# Substitutions in a minibinder for 3-dehydroquinate dehydratase

The target is 3-dehydroquinate dehydratase from Nitrosococcus oceani. Its site consists of an exposed strand edge, the flanking loops and a neighbouring helix. A 71-residue minibinder pairs its first strand with that edge and lays its second helix against the target's helix. Every structure here, and every gain, loss or tie, is a computational estimate rather than a measurement.

Target sequence: MANLLVIHGPNLNLLGTREPKYYGSITLEAINSNLTHQAAQAGHHLTCFQANAEHILIEQIHSAAHQDIAFIIINPAAFTHTSIALRDALAAVAIPFIEVHLSNVHRREAFRRHSYFSDIAEGVISGLGPTGYELALQAVFARLLPP

Starting binder: SKLRIVLYDDRLEITTKTANAVLSEDARRLGAQVRPDGDENVFTLRYPRREAERGIAMVMRAWERGMRAAH

Predicted structure:
């Protein structure tokens, strides 16, 4: 039994209505519900959190250190390319995390090819749409298994 | 060990550290091209984008076996 946290960065609350060729039609609520259910079936507790403001995301990460969160799945959205502060929050709490992107950031504009998170993340999953979250969760389950 | 999975329009790329020998063998059984890159391996599977889920599931199963064998 472990406590898991999924963090969604800015504008992901609009998922399902914006740029469907990049993100598909599934809503963030559907993603969250599916991940929560899969975690429960695996004997874990998973909560999801979304915010548009950098400082609110940072505060949520700080709170995770006091909530016995064992692993984080994060889609930092646009903060991927700009937020050293969010990166430093993750490094400071030292909770392992997997970085997820719905679209392939390396295929788009050149400024989207750099991530402030990938060098400290346990893994990166990009370009698989909502399936990327499910894969991240399966990777978390594998990492939580005893040797 | 780090795991990187990226889906392009024409391929799925998976990067892992070389110590994951089980994943390397299973990826080759799936028809993956394997390219070393420093202390990592890049596995490439070429198939239509909408059929990627089968390849991903197979790779994840192999990755889980490799993680357990490494412990």
């Amino acid at each position: 039994m472990a406590n898991l946290l999924v963090i969604h960065g800015p504008n992901l609350n609009l998922l399902g209505t914006r740029e469907p060729k990049y993100y598909g039609s599934i809503t963030l609520e559907a993603i969250n519900s599916n991940l929560t259910h899969q975690a429960a079936q695996a004997g874990h507790h998973l909560t999801c959190f979304q915010a548009n403001a950098e400082h609110i995301l940072i505060e949520q990460i700080h709170s995770a250190a006091h909530q016995d969160i064992a692993f984080i799945i994060i889609n930092p959205a646009a903060f991927t390319h700009t937020s050293i502060a969010l990166r430093d929050a993750l490094a400071a709490v030292a909770i392992p995390f997997i970085e997820v992107h719905l679209s392939n950031v390396h295929r788009r504009e050149a400024f989207r090819r750099h991530s402030y998170f990938s060098d400290i993340a346990e893994g990166v999953i990009s370009g698989l749409g909502p399936t990327g979250y499910e894969l991240a969760l399966q990777a978390v389950f594998a990492r939580l298994l005893p040797p | 060990s780090k795991l990187r999975i990226v889906l392009y329009d024409d391929r799925l790329e998976i990067t892992t550290k070389t110590a994951n020998a089980v994943l390397s063998e299973d990826a080759r059984r799936l028809g993956a091209q394997v390219r070393p890159d420093g202390d990592e391996n890049v596995f490439t599977l070429r198939y239509p984008r909408r059929e990627a889920e089968r390849g991903i599931a197979m790779v994840m199963r192999a990755w889980e076996r490799g993680m357990r064998a490494a412990h």

Each candidate is built on and compared with the parent sequence, the best design so far.

## The paired strand and its surroundings

Candidate 1 puts glutamate in place of Arg4, a first-strand residue that hydrogen bonds to and rests against target His106. With this substitution, predicted affinity rises, and Glu4 is carried forward. It only grazes target His106 and Val124, so the contacts do not explain the gain. Less positive charge near the target's arginine-rich loop may help.

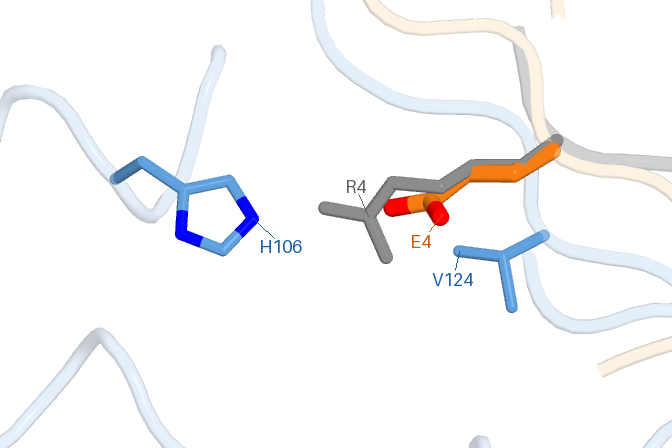
Glutamate in place of Arg4 near target His106 and Val124, with the old side chain gray, the new one orange and target residues blue. Dashes in these pictures mark polar contacts in a single prediction; only those that persist from model to model count as bonds in the text.

Candidate 2 has asparagine in place of Asp9, a loop residue salt-bridged to target Arg107. For predicted binding, this is strongly detrimental, and Asp9 stays. No reliable pose emerges. Since asparagine is similar in size but neutral, the lost charge is the likely cause.

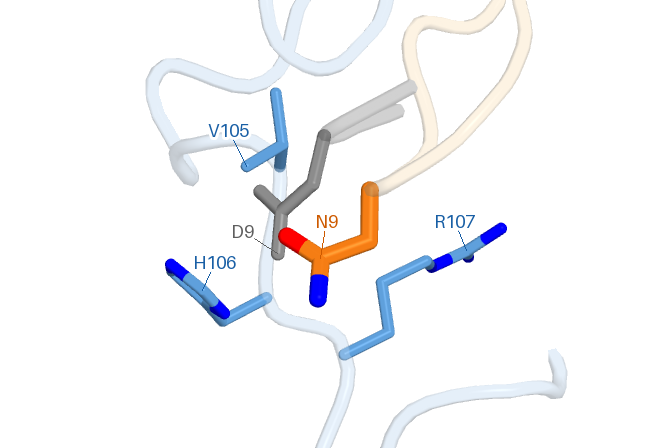
Asparagine in place of Asp9, with target Val105, His106 and Arg107.

Candidate 3 combines proline in place of Asp26 (first helix), tryptophan in place of Tyr47 (fourth strand) and aspartate in place of Glu64 (second helix). None of the originals touches the target consistently. The mutant is expected to bind much like the parent sequence and is set aside. The new residues also lack steady contacts, although the pose shifts.

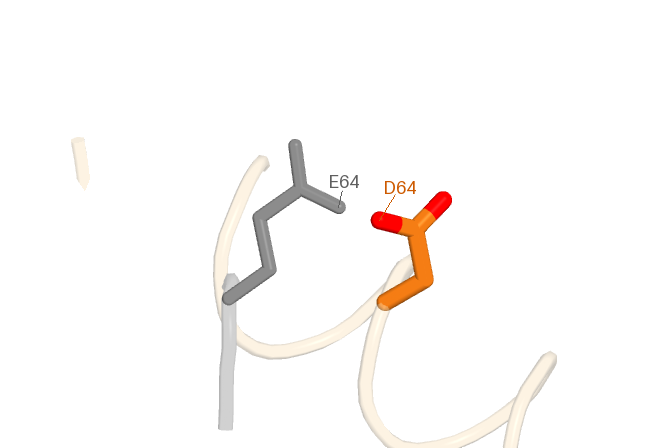
Aspartate in place of Glu64, with the old binder overlaid on the new pose.

Candidate 4 places serine in place of Tyr8, a loop residue lying against target Asn104. Modelled affinity rises sharply, and Ser8 joins the parent sequence. Serine makes no lasting contact, but binder Lys2 and Trp63 gain hydrogen bonds to the backbones of target Ser118 and Ala139, respectively. Removing the bulky ring may let the binder seat better.

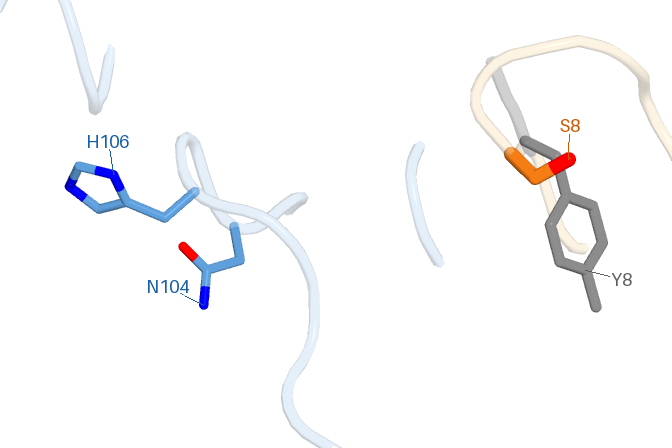
Serine in place of Tyr8, with target Asn104 and His106.

## The second helix, the tail and the sheet

Candidate 5 has isoleucine in place of Met67, which reaches from the second helix to target Ala142 and Arg143. As far as computed binding goes, this is roughly neutral, and Met67 stays. Isoleucine covers the same residues, suggesting that either hydrophobic shape serves.

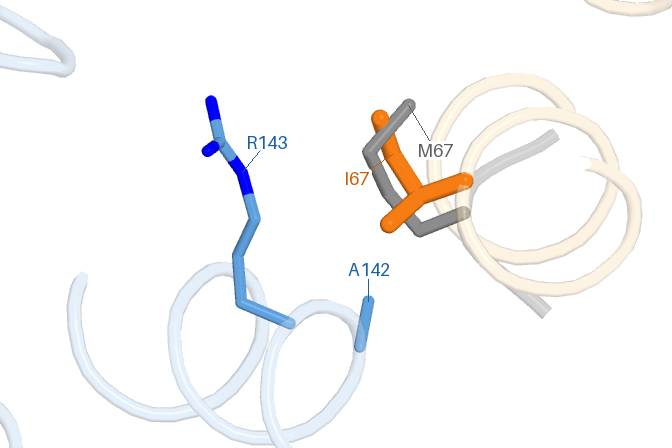
Isoleucine in place of Met67, with target Ala142 and Arg143.

Candidate 6 puts arginine in place of Glu4, which touches target Val124. It adds valine in place of Thr16 and aspartate in place of Asn41, strand positions without steady target contact. This mutant is predicted to bind about as well as the parent sequence and is not kept. Arg4 recovers its hydrogen bond to target His106, while Val16 and Asp41 remain off the interface.

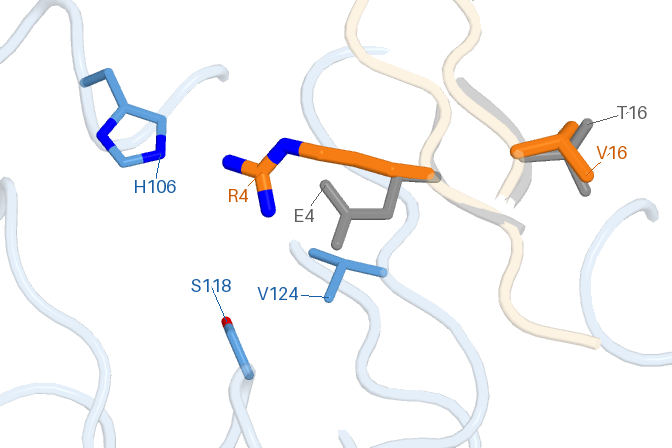
Arginine in place of Glu4 and valine in place of Thr16, with target His106, Ser118 and Val124.

Candidate 7 has tyrosine in place of His71, the binder's terminal residue, which hydrogen bonds to the backbone of target Arg143 and touches target Leu145 and Pro146. Predicted affinity holds steady, and His71 stays. Tyrosine lies against target Pro146 and Pro147 and bonds to their backbones, apparently an even trade.

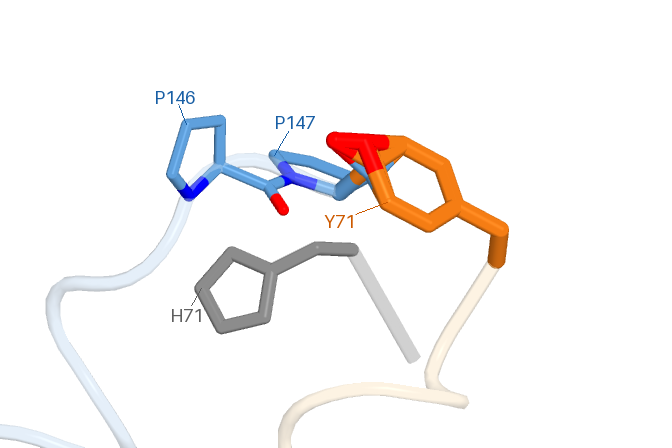
Tyrosine in place of His71 near target Pro146 and Pro147, with the old binder overlaid.

Candidate 8 combines glutamine in place of Leu7, leucine in place of Ile56 and phenylalanine in place of Trp63. On the target, the strand leucine covers Gly127 and Leu128, the helix isoleucine meets Leu128 and Leu135, and the tryptophan meets Ala139 and Arg143. The set is highly detrimental to modelled binding and is dropped. Gln7 keeps the strand pairing, but Leu56 loses target Leu128, and Phe63 lacks the indole NH for bonding to target Ala139. Poorer hydrophobic burial is plausible, though no substitution is isolated.

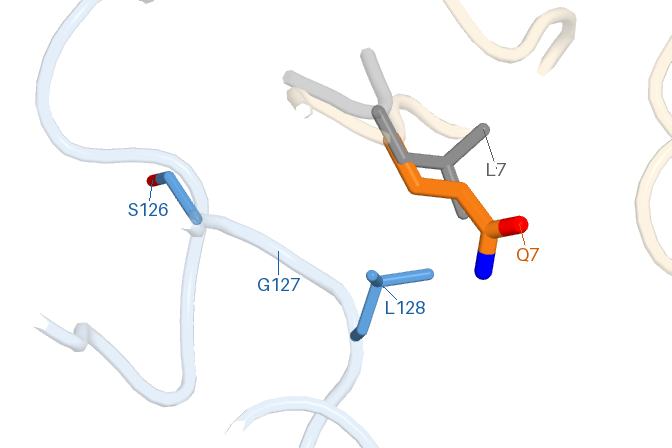
Glutamine in place of Leu7, with target Ser126, Gly127 and Leu128.

## The middle of the paired strand

Candidate 9 has only arginine in place of Glu4, the neighbour of target Val124. The mutant is expected to bind less avidly, so Glu4 stays. Arginine scarcely reaches that valine, the pose shifts, and binder Leu3 loses its backbone pairing with target Glu122. This agrees with candidate 1 and suggests that the accompanying substitutions in candidate 6 offset the cost.

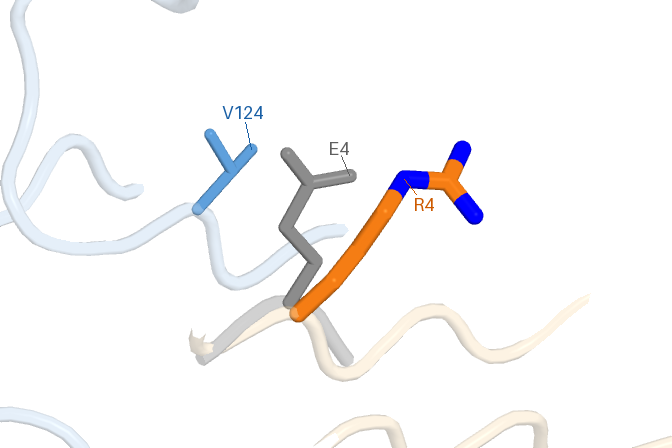
Arginine in place of Glu4, with target Val124.

Candidate 10 puts leucine in place of Ile5, which pairs with the backbones of target Val124 and Ser126 and sits on target Ile125. Computed affinity falls steeply, and Ile5 stays. Leucine keeps these contacts and reaches target Leu128, which binder Ile56 no longer touches. Beta-branched isoleucine probably suits the strand better and leaves room for its neighbours.

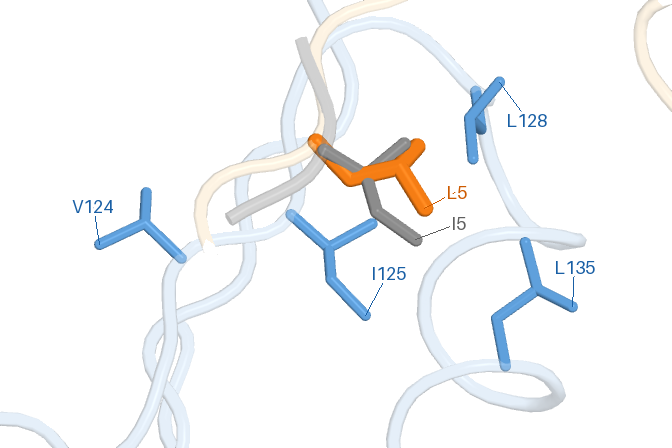
Leucine in place of Ile5, with target Val124, Ile125, Leu128 and Leu135.

## The chain ends, the helix face and the outer sheet

Candidate 11 has histidine in place of Ser1, asparagine in place of Met60 and valine in place of His71. Both original chain ends hydrogen bond to target Arg143, while the methionine lies across target Gln138 and Ala139. For predicted binding the combination is severely detrimental, and it is discarded. No dependable pose is available to explain why, though a short polar residue at 60 could weaken helix packing.

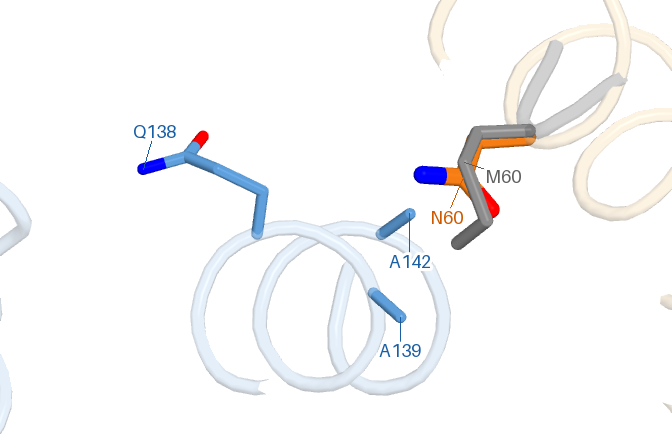
Asparagine in place of Met60 near target Gln138, Ala139 and Ala142, with the old binder overlaid.

Candidate 12 has aspartate in place of Asn41, on the fourth strand and off the interface. It is expected to bind much as the parent sequence does and is not adopted. Aspartate likewise finds no steady partner, which probably makes its charge easy to tolerate.

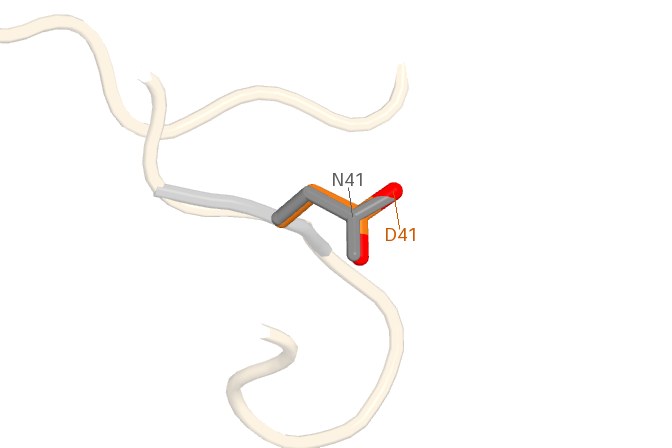
Aspartate in place of Asn41, with no target residue near enough to show.

Candidate 13 puts tryptophan in place of His71, next to target Arg143, Leu145 and Pro146. Modelled affinity falls, and histidine stays. The indole moves against the target's Phe71, Ile98, Glu122, Ala139 and Arg143, while binder Glu4 and Ile56 lose contact with target Val124 and Leu128, respectively. Accommodating the ring may disturb the main interface.

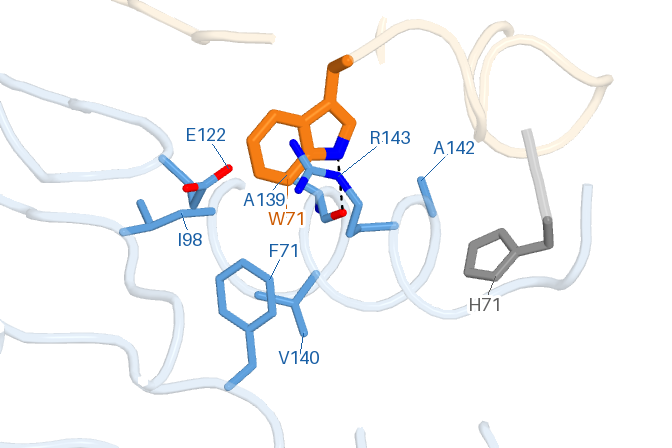
Tryptophan in place of His71 near target Phe71, Ile98, Glu122, Ala139 and Arg143, with the old binder overlaid.

Candidate 14 combines tyrosine in place of Met60, isoleucine in place of Glu64 and valine in place of His71. The originals run along the target from Gln138 to Pro146, with the glutamate now touching target Ala142. The effect on computed binding is strongly detrimental, and none is kept. Tyr60 hydrogen bonds to target Gln138 but leaves target Ala139, Ile64 still meets target Ala142, and Val71 touches only target Pro147. As in candidate 11, the changes at 60 and 71 cannot be separated.

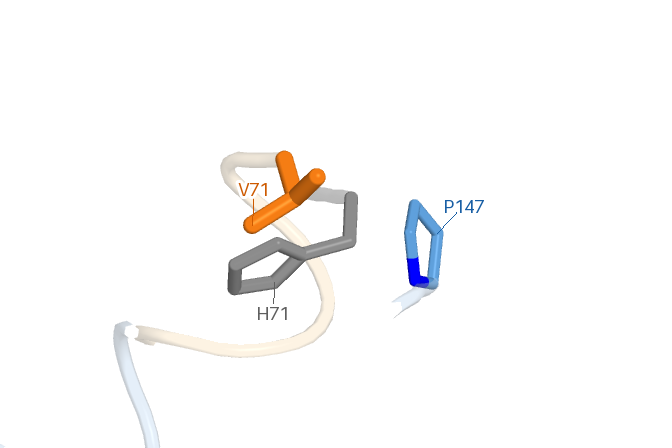
Valine in place of His71 near target Pro147, with the old binder overlaid.

Candidate 15 has serine in place of the noncontacting Asn41, arginine in place of Glu64 beside target Ala142, and glutamine in place of His71 at the target's tail. The mutant is predicted to roughly match the parent sequence, which stands. Ser41 stays clear and Arg64 just brushes target Ala142. Gln71 bonds to the backbone of target Leu145 and lies along the following prolines, perhaps standing in for histidine.

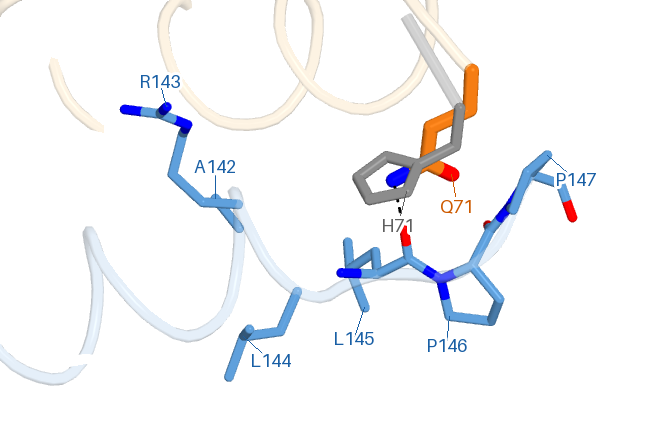
Glutamine in place of His71, with target Ala142 through Pro147.

## Across the sheet and the second helix

Candidate 16 puts serine in place of Val6, a first-strand residue in faint contact with target Ser126. Predicted affinity holds steady, and Val6 stays. Serine hydrogen bonds to target Asn104, a gain possibly cancelled by desolvation and its lower strand propensity.

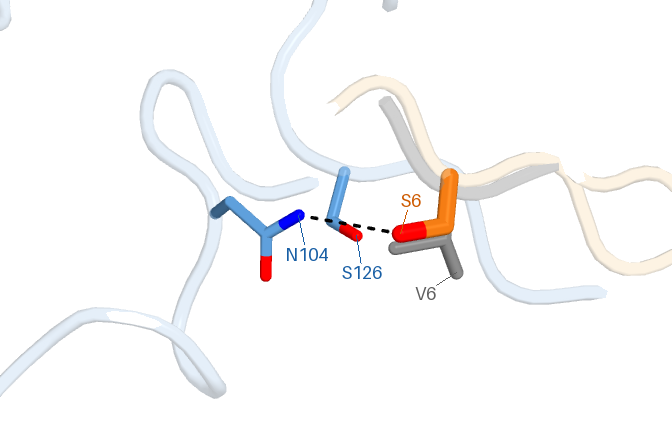
Serine in place of Val6, with target Asn104 and Ser126.

Candidate 17 combines valine in place of Thr16, aspartate in place of Glu64 and glutamate in place of Ala70. Of these, only Glu64 steadily touches the target, at Ala142. For modelled binding the set is beneficial, and all three are carried forward. Asp64 keeps that contact and the others add none, so contacts leave the gain unexplained. A steadier fold or added negative charge may contribute, but no single substitution earns the credit.

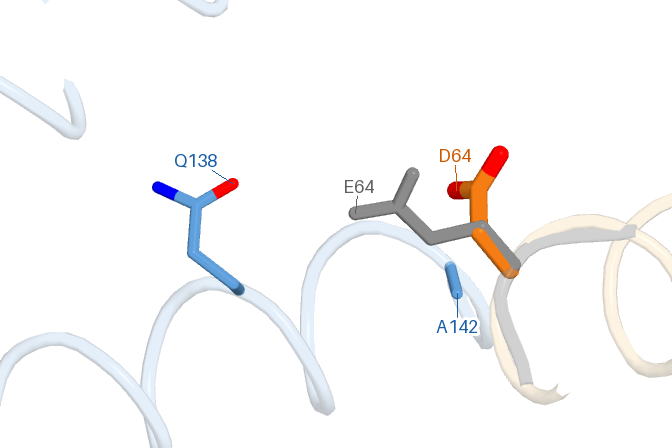
Aspartate in place of Glu64, with target Gln138 and Ala142.

Candidate 18 has valine in place of Thr15, a second-strand residue with no consistent target partner. It is expected to bind about like the new parent sequence, so Thr15 stays. The similarly shaped valine also remains off the interface. Binder Asp10 gains a salt bridge to target Arg107, perhaps balanced by contacts lost at binder Ser1 and Lys2.

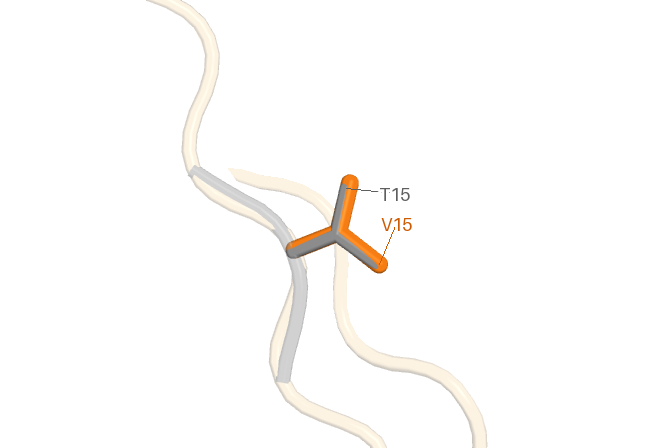
Valine in place of Thr15, with no target residue close enough to draw.

Candidate 19 has asparagine in place of Leu7, leucine in place of Met60 and valine in place of Arg68. The originals rest, in order, on target Leu128, target Gln138 and Ala139, and target Ala142. Computed affinity drops sharply, and the parent sequence stands. Asn7 keeps the strand pairing and bonds to the backbone of target Gly127, Leu60 retains methionine's partners, and Val68 only skims target Pro146. As in candidate 8, a polar amide against target Leu128 is a plausible but unisolated cause.

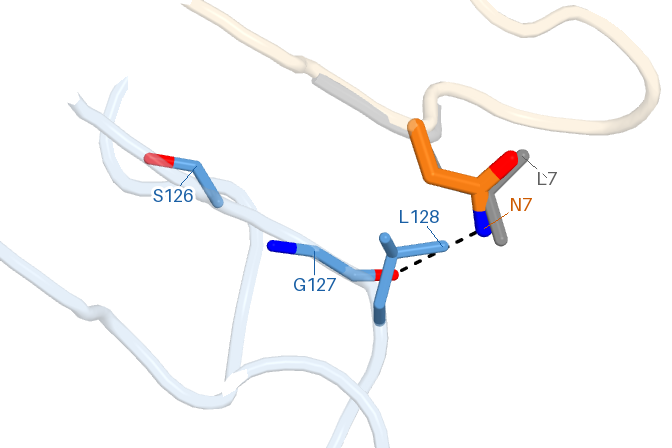
Asparagine in place of Leu7, with target Ser126, Gly127 and Leu128.

## The whole interface

The best design is candidate 17, predicted to bind far better than the start, with a confidently modelled interface. It carries Glu4, Ser8, Val16, Asp64 and Glu70.

Final binder: SKLEIVLSDDRLEITVKTANAVLSEDARRLGAQVRPDGDENVFTLRYPRREAERGIAMVMRAWDRGMRAEH

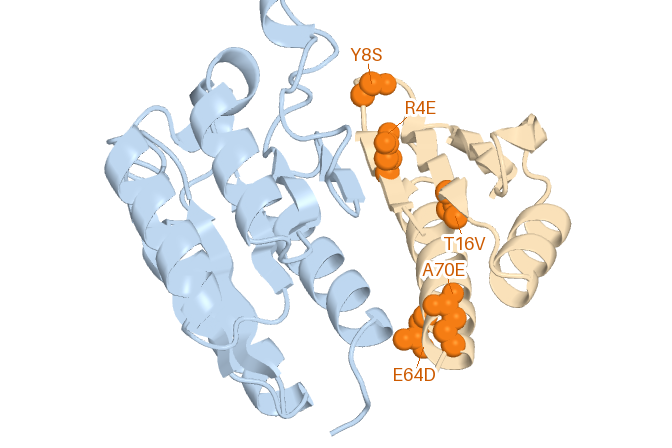
The final complex, with the target pale blue, the binder pale orange and side chains that differ from the start as orange spheres.

The predictions favor a strand whose Leu3, Ile5 and Leu7 pair with the backbones of target Glu122, Val124 and Ser126. On the binder, they prefer glutamate to arginine at 4, isoleucine to leucine at 5, and small serine to tyrosine at 8. They also prefer aspartate to asparagine at 9, although its salt bridge is not a steady feature of the final model.

The favored designs keep hydrophobic Leu7 and Ile56 against target Leu128, and Met60 and Trp63 against the target helix, though this evidence comes from combined substitutions. Binder position 67 accepts methionine or isoleucine, and 71 accepts histidine, tyrosine or glutamine. The predictions disfavor tryptophan at 71 and combinations that put polar amides at 7 or 60, and they give little reason to add peripheral contacts at the expense of the central packing.